Scientist: What is the starting design, and how does it sit? These are the sequences.

Target, lysozyme from Halteria grandinella, possibly one domain: MDKFSTPSFNDHLSLIKHFEGYKGTTYKCPADVNTIGYGHTGKDVVDGMKITQEQGEKFLKEELKEHRGHVEKQFKGIPLKENQIGALTSFCYNVGPGNLNKSTLKKRILAGEDPNKVAKEELPKWNKAAGKELPGLSRRREAEAALFCK

Starting nanobody, numbered sequentially along the chain: QVQLVESGGGLVQAGGSLRLSCAASGRTDLTYFIGWFRQAQGKEREFVATISWRSGSTYYTNSVKGRFTISRDDATNTVYLQMNSLKPEDTAIYYCAASESASLAVLENGEYYIYWGQGTQVTVSS

The predicted pose of the binder on its target:
């Protein structure tokens, strides 16, 4: 039952697209900021701007290269599969490279623990706002753990 | 290592103004947001405002829109919160915080702000 309440994904791009959403025309996010694509912001985002989904994916892919770089650097010397790197890239994008760097997840994997066990146990802990669990974050972490463990 | 030091808090009458400053030493290209949270006595910490360091875009909680303005000064690595039309409900300890998250979905979530200042007290008397 819980398996069917959380979407599963074949790669980190699909996962992030699901949880970040898409808009092909400039919109104001809830914080009243010009935003386009999968949450892209910046000086290049002007009022009335339109992009295709392909252009939105290009913005996201460029951003993800940076975060993948952080993952590869932080896990240097650990033979991670592409789905594992992808799951960590999604996590890094959402929580930031400093939080990944300080995480018990990183410490346990670098210490030689089974990465799949670590992902299943540690990713779900990142599911709170103001001390309370958020179901949307819990679903996101579960999806990331599932991707990691494929 | 980002270090955040707040200043500018104090006592002010309702309807008055204060400007908070957050000096951000050691800031790097990993920083996406520097912003403000506040915590009134007996209440949960809540998001107030944040500014994207990469784009300059600003974000505010609804209760402060039109009254508070967040800004930054790249030359001094300082973030400001100009607080106008202050109300007794604005009384709180105000914390500067920095985030390395790229996700707008969590920009109001203090759990993902990795660096925090010590806080500065703002008291608005009626």
């Amino acid at each position: 039952m819980d398996k069917f309440s959380t979407p599963s994904f074949n790669d980190h791009l699909s996962l992030i697209k699901h949880f970040e959403g898409y808009k092909g025309t400039t919109y104001k996010c809830p914080a009243d900021v010009n935003t386009i694509g999968y949450g892209h912001t910046g000086k290049d985002v002007v009022d009335g701007m339109k992009i295709t989904q392909e252009q939105g994916e290009k913005f996201l892919k460029e951003e993800l290269k940076e975060h993948r770089g952080h993952v590869e650097k932080q896990f240097k010397g650990i033979p991670l599969k592409e789905n594992q790197i992808g799951a960590l890239t999604s996590f890094c994008y959402n929580v930031g490279p400093g939080n990944l760097n300080k995480s018990t997840l990183k410490k346990r994997i670098l210490a030689g623990e089974d990465p799949n066990k670590v992902a299943k146990e540690e990713l779900p802990k990142w599911n709170k706002a103001a001390g309370k669990e958020l179901p949307g974050l819990s679903r996101r972490r579960e999806a990331e753990a599932a991707l990691f463990c494929k | 290592q980002v270090q955040l030091v707040e200043s500018g808090g104090g006592l002010v009458q309702a309807g008055g103004s204060l400007r908070l400053s957050c000096a951000a030493s050691g800031r790097t290209d990993l920083t996406y947001f520097i912003g403000w949270f506040r915590q009134a006595q007996g209440k949960e910490r809540e998001f107030v405002a944040t500014i994207s360091w990469r784009s300059g875009s600003t974000y505010y909680t609804n209760s402060v829109k039109g009254r508070f303005t967040i800004s930054r000064d790249d030359a001094t690595n300082t973030v400001y919160l100009q607080m106008n039309s202050l109300k007794p409900e604005d009384t709180a300890i105000y914390y500067c915080a920095a985030s390395e998250s790229a996700s707008l979905a969590v920009l109001e979530n203090g759990e993902y702000y990795i660096y925090w200042g010590q806080g500065t007290q703002v008291t608005v008397s009626s």

Colleague: Structures and outcomes here are all computed, with binding judged from predicted interfaces rather than measured. CDR3 makes most contacts, lying against the target's Glu20, Tyr93 to Asn99 and Trp126 to Ala129. From the other loops, Tyr32 and Arg54 meet the target's Glu63, Glu66 and His67.

Scientist: What happens with phenylalanine in place of Tyr32 and proline in place of Glu111?

Colleague: The design ranks far worse, with no reliable pose. Tyr32 hydrogen-bonds to the target's Glu63 and His67, and Glu111 to its Gly131 backbone. Neither replacement side chain can do that, so either could be responsible.

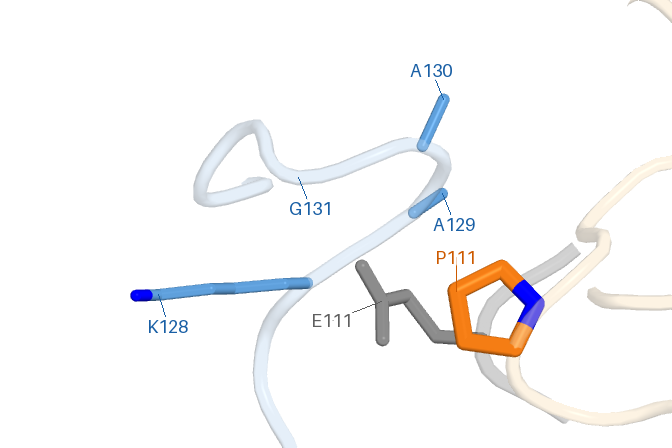
Proline in place of Glu111 near the target's Lys128 to Gly131, with the old side chain gray, the new orange and target residues blue. Only one of the repeated predictions is pictured each time, with dashes for its possible hydrogen bonds; the text counts only contacts that most of the models share.

Scientist: And asparagine in place of Arg54, with threonine in place of Ser103?

Colleague: The modelled interface deteriorates sharply, and placement becomes uncertain. Asparagine cannot keep Arg54's salt bridge to the target's Glu66, while threonine may crowd the spot where Ser103 bonds to the target's Glu20.

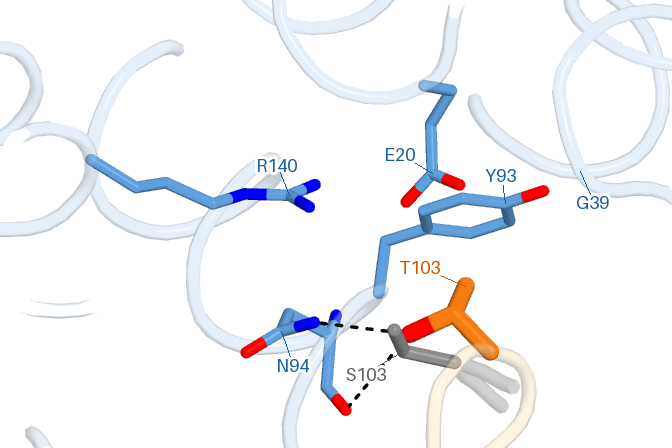
Threonine in place of Ser103, near the target's Glu20, Tyr93 and Asn94.

Scientist: What about phenylalanine in place of Tyr112?

Colleague: That is predicted to be beneficial and is carried forward. Tyrosine hydrogen-bonds to the target's Trp126 backbone and Arg141. Phenylalanine gives up those bonds, keeps contact with the target's Val95 and gains Leu137, suggesting these greasy neighbours suit a ring without a hydroxyl.

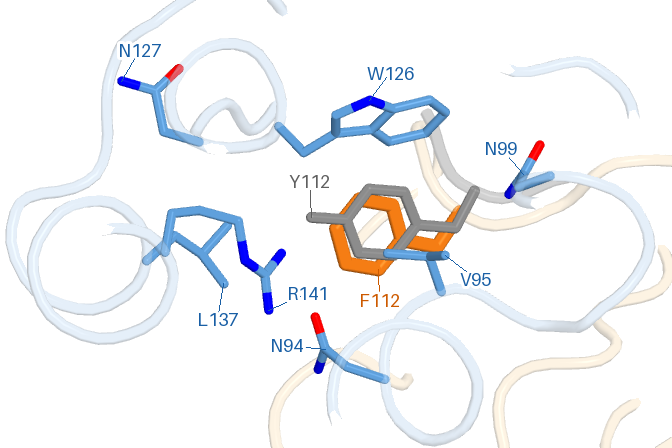
Phenylalanine in place of Tyr112, among the target's Val95, Trp126, Leu137 and Arg141.

Scientist: Take arginine in place of Tyr32, tryptophan in place of Tyr59, serine in place of Ala102 and phenylalanine in place of Glu108.

Colleague: This ranks better and becomes the best design so far. Position 32 trades contact with the target's His67 for salt bridges to Glu63 and Glu66. Ser102 adds hydrogen bonds to the target's Glu63 and His67, keeping the backbone bond to Tyr93. Trp59 rests on the target's Cys29, Ala31 and Val33, whereas Phe108 finds no lasting partner. Complementing the acidic patch plausibly helps, but no substitution is isolated.

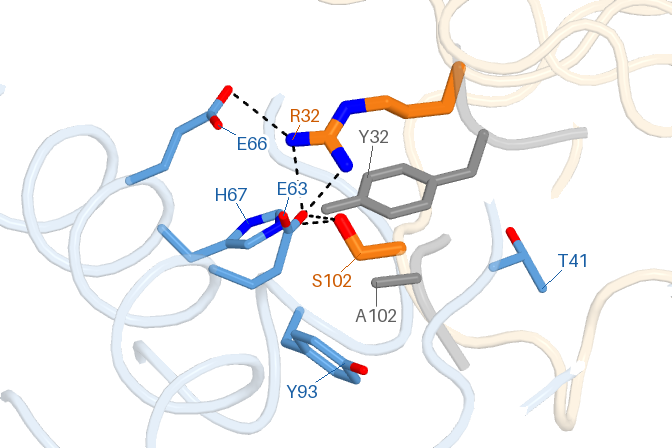
Serine in place of Ala102 and arginine in place of Tyr32, by the target's Glu63, Glu66 and His67.

Scientist: How about phenylalanine in place of Leu104, aspartate in place of Val106, tryptophan in place of Asn109 and arginine in place of Glu111?

Colleague: Together they are expected to reduce affinity greatly. Both rings add packing, and Asp106 pairs with the target's Arg140, but it also approaches the target's Glu20, where like charges may repel. Position 111 loses its contacts with the target's Lys128, Ala129 and Gly131, reaching Asn99 and Trp126 instead.

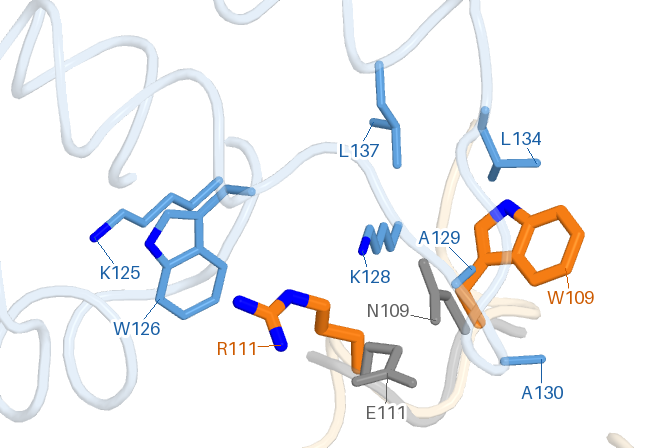
Tryptophan in place of Asn109 and arginine in place of Glu111, near the target's Trp126, Ala129 and Leu134.

Scientist: Suppose we have glycine in place of Ser102 and tryptophan in place of Phe112?

Colleague: The pair is predicted to be strongly deleterious, and no dependable pose emerges. Glycine removes the hydroxyl that bonds to the target's Glu63 and His67, and tryptophan may be too bulky beside its Val95 and Leu137.

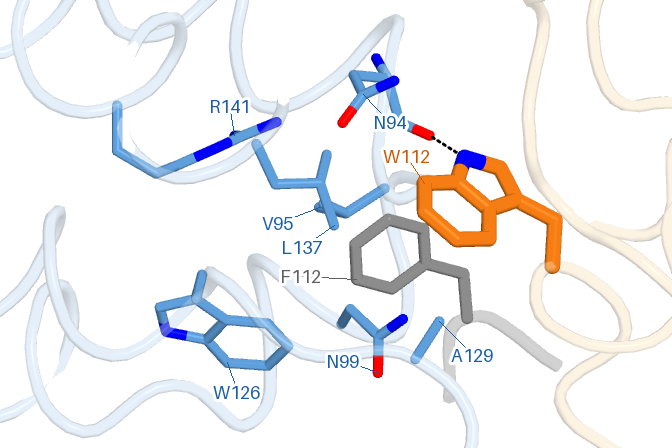
Tryptophan in place of Phe112, near the target's Val95, Trp126 and Leu137.

Scientist: What of lysine in place of Arg32, arginine in place of both Glu100 and Ser102, and tyrosine in place of Leu104?

Colleague: That ranks much worse, without a trustworthy pose. Ser102 fits closely against the target's His67 and Tyr93, so arginine may lack room despite the nearby acids. The other substitutions could also contribute.

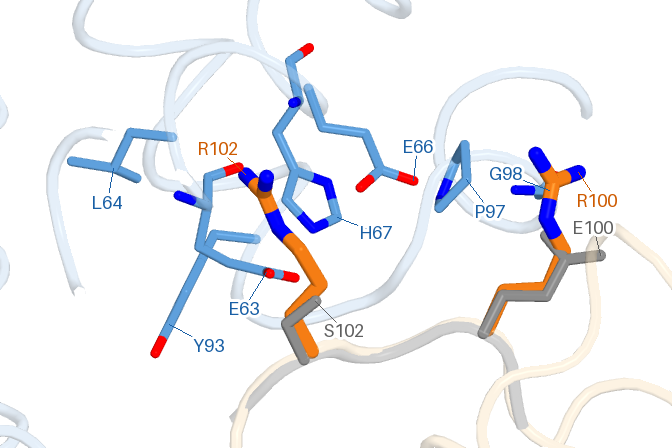
Arginine in place of Ser102 and Glu100, overlaid on the earlier pose near the target's Glu63, Tyr93 and Pro97.

Scientist: And tyrosine in place of Arg54?

Colleague: This alone makes the modelled interface deteriorate severely. The salt bridge to the target's Glu66 disappears, tyrosine finds no stable contact, and the binder's Arg32 loses its bridge to Glu63. Positive charge here appears to anchor the binder on the acidic patch.

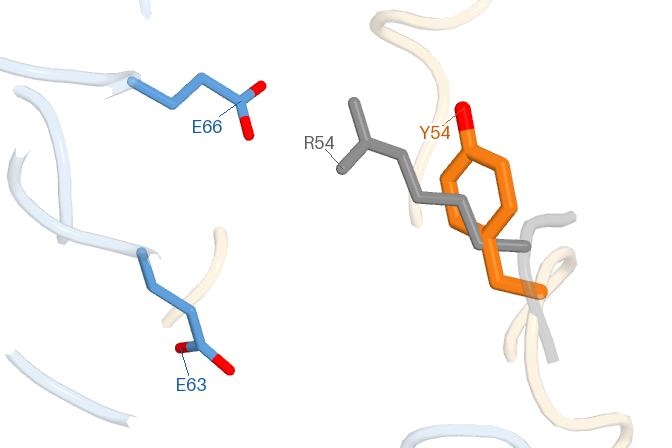
Tyrosine in place of Arg54, beside the target's Glu63 and Glu66.

Scientist: What follows from isoleucine in place of Ser101 and alanine in place of Ser103?

Colleague: A large loss of affinity is predicted, and the binder cannot be placed with confidence. The serines bond to the target's Asn94 backbone and Glu20, respectively. Both hydroxyls go, and isoleucine adds bulk that may not fit.

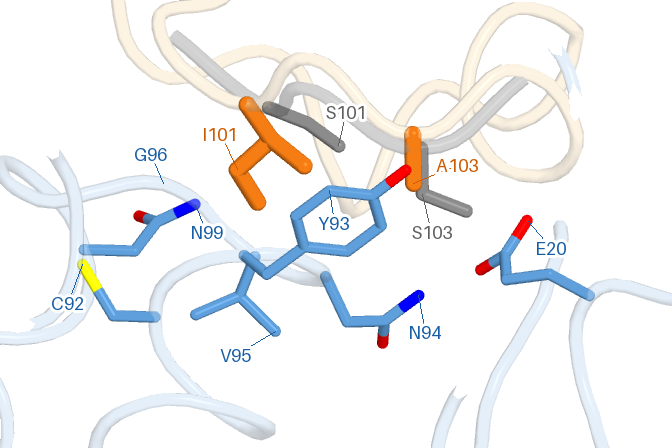
Isoleucine in place of Ser101 and alanine in place of Ser103, overlaid on the earlier pose by the target's Glu20 and Asn94.

Scientist: How does proline in place of Phe112 fare?

Colleague: It is predicted to be neutral, so Phe112 stays. Proline only grazes the target, giving up the ring's packing on Val95, Trp126 and Leu137. The pose shifts, however, and the binder's Arg54 gains a bridge to the target's Glu63, which may help compensate.

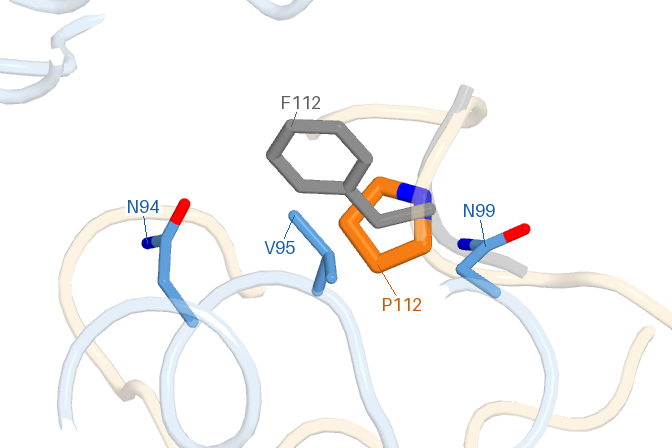
Proline in place of Phe112 near the target's Asn94, Val95 and Asn99, with the old binder overlaid on the new pose.

Scientist: Consider leucine in place of both Asn109 and Ile114.

Colleague: The modelled interface improves, and both are kept. Leu109 trades a bond to the target's Lys128 backbone for hydrophobic contact with Leu134, still touching Ala129. Leu114 stays on the target's Gly98 and Lys102 but leaves Asn99. As the pose shifts, Arg54 reaches the target's Glu63 and the Leu104 backbone bonds to its Glu20, so the benefit may be spread widely.

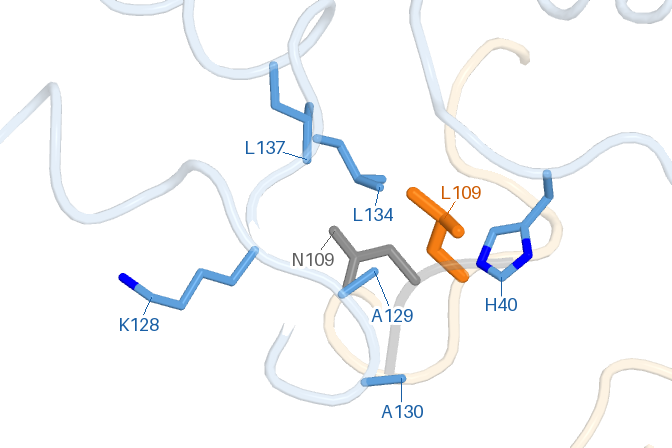
Leucine in place of Asn109, near the target's Lys128, Ala129 and Leu134.

Scientist: What about threonine in place of Ser102, serine in place of Ala105, phenylalanine in place of Leu109 and methionine in place of Leu114?

Colleague: Against the best design so far, this ranks far worse. Thr102 loses the bond to the target's Glu63, and Ser105 loses alanine's contacts with its Glu20 and Tyr38, while the pose moves. Phe109 and Met114 retain their partners, so suspicion falls on the first pair.

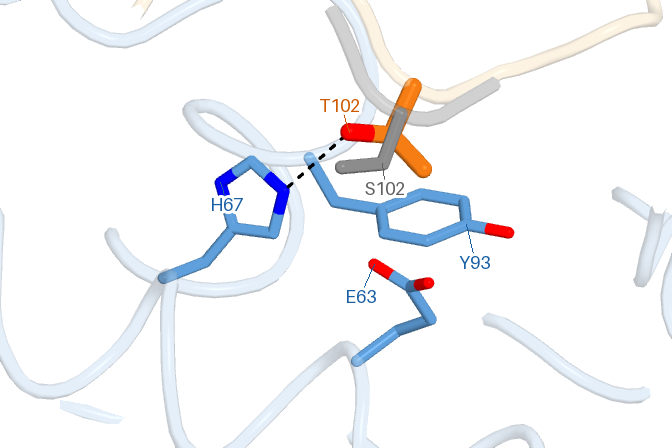
Threonine in place of Ser102, by the target's Glu63, His67 and Tyr93.

Scientist: And leucine in place of Ser101, asparagine in place of Glu111, alanine in place of Phe112 and methionine in place of Leu114?

Colleague: The set is predicted to be highly deleterious, leaving the pose unresolved. Leucine cannot reproduce Ser101's bonds to the target's Tyr93 and Asn94 backbone. Alanine removes the ring at 112, but so does the tolerated proline, making position 101 the likelier culprit.

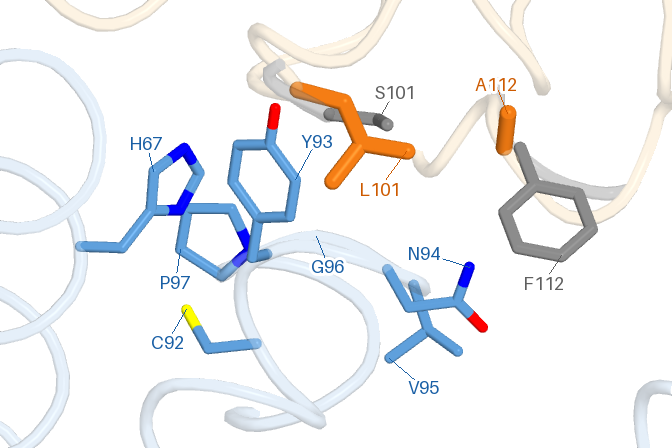
Leucine in place of Ser101 and alanine in place of Phe112, near the target's Tyr93, Asn94 and Val95.

Scientist: Take leucine in place of both Trp59 and Glu100, asparagine in place of Phe108 and glutamine in place of Phe112.

Colleague: Expected affinity falls steeply, and no convincing pose remains. Leucine lacks Glu100's ability to bond to the target's Gly98 backbone through its side chain. The rings touching the target's Pro30, Asn34 and Val95 also go, so the cause is unclear.

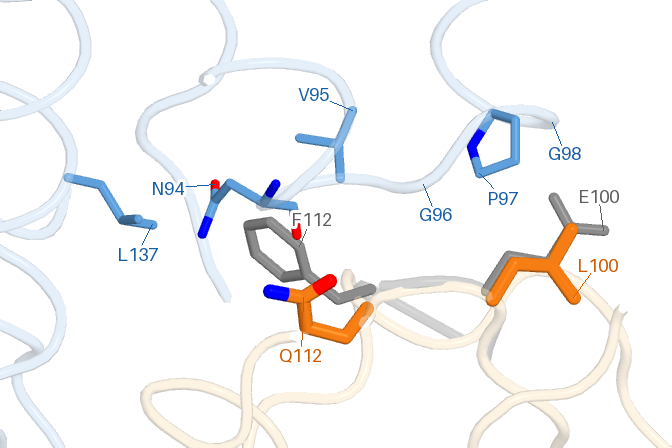
Glutamine in place of Phe112 and leucine in place of Glu100, overlaid on the earlier pose near the target's Val95, Gly98 and Leu137.

Scientist: What does tyrosine in place of Trp59 do?

Colleague: It ranks about the same, and Trp59 is retained. The pose shifts, and tyrosine merely brushes the target's Gly42 where tryptophan lies against Pro30 and Val46. That packing seems dispensable.

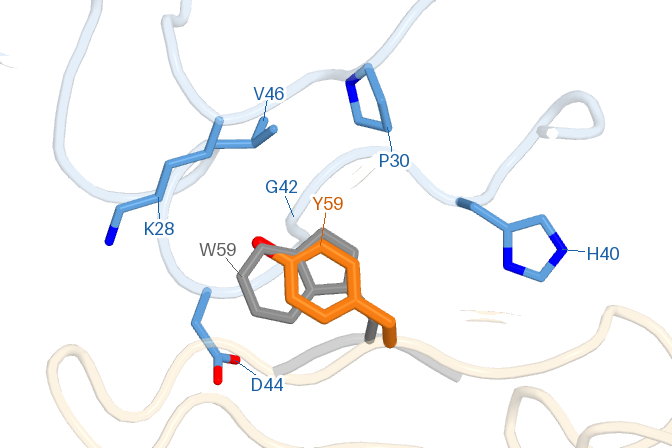
Tyrosine in place of Trp59, near the target's Pro30, Gly42 and Val46.

Scientist: And aspartate in place of Arg32, with leucine in place of Glu100?

Colleague: The modelled interface deteriorates drastically, with no credible placement. Aspartate would face the target's Glu63 and Glu66 with repulsion instead of salt bridges. Leucine again removes the carboxylate near the target's Gly98, so the blame cannot be divided.

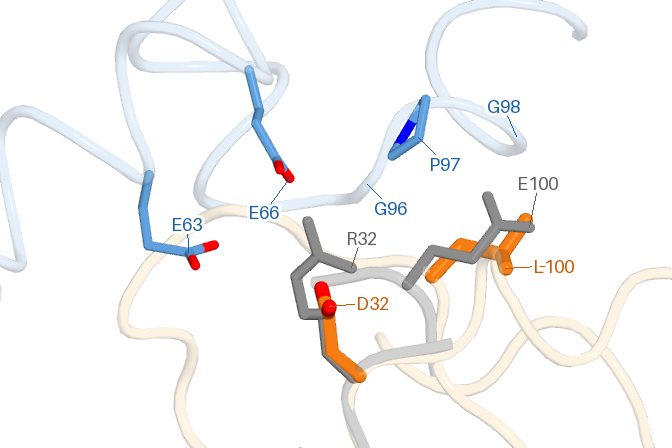
Leucine in place of Glu100 and aspartate in place of Arg32, overlaid on the earlier pose by the target's Glu63, Glu66 and Gly98.

Scientist: Which design comes out best overall?

Colleague: The one carrying Arg32, Trp59, Ser102, Phe108, Leu109, Phe112 and Leu114. It ranks far better than the start, with a confidently predicted interface.

Its sequence: QVQLVESGGGLVQAGGSLRLSCAASGRTDLTRFIGWFRQAQGKEREFVATISWRSGSTWYTNSVKGRFTISRDDATNTVYLQMNSLKPEDTAIYYCAASESSSLAVLFLGEFYLYWGQGTQVTVSS

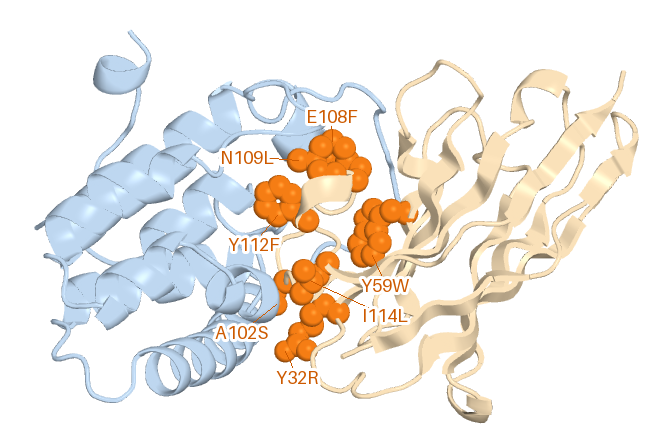
The final complex, target pale blue and binder pale orange, with side chains that differ from the start as orange spheres.

Scientist: What does this target want from a binder?

Colleague: The predictions favor arginines at binder positions 32 and 54, facing the target's Glu63 and Glu66, with the clearest evidence for 54. They favor small hydroxyl side chains, the serines at 101 to 103, bonding to the target's Glu20, Glu63, His67, Tyr93 and Asn94, and glutamate at 100 beside its Gly98. Hydrophobic residues suit 109 and 112, near the target's Leu134, Val95 and Leu137, although 112 tolerates proline and 59 accepts tyrosine or tryptophan.

They argue against losing the charge at 54, placing acids near the target's glutamates, and enlarging the serines or removing their hydroxyls, though those last two warnings rest on combined substitutions.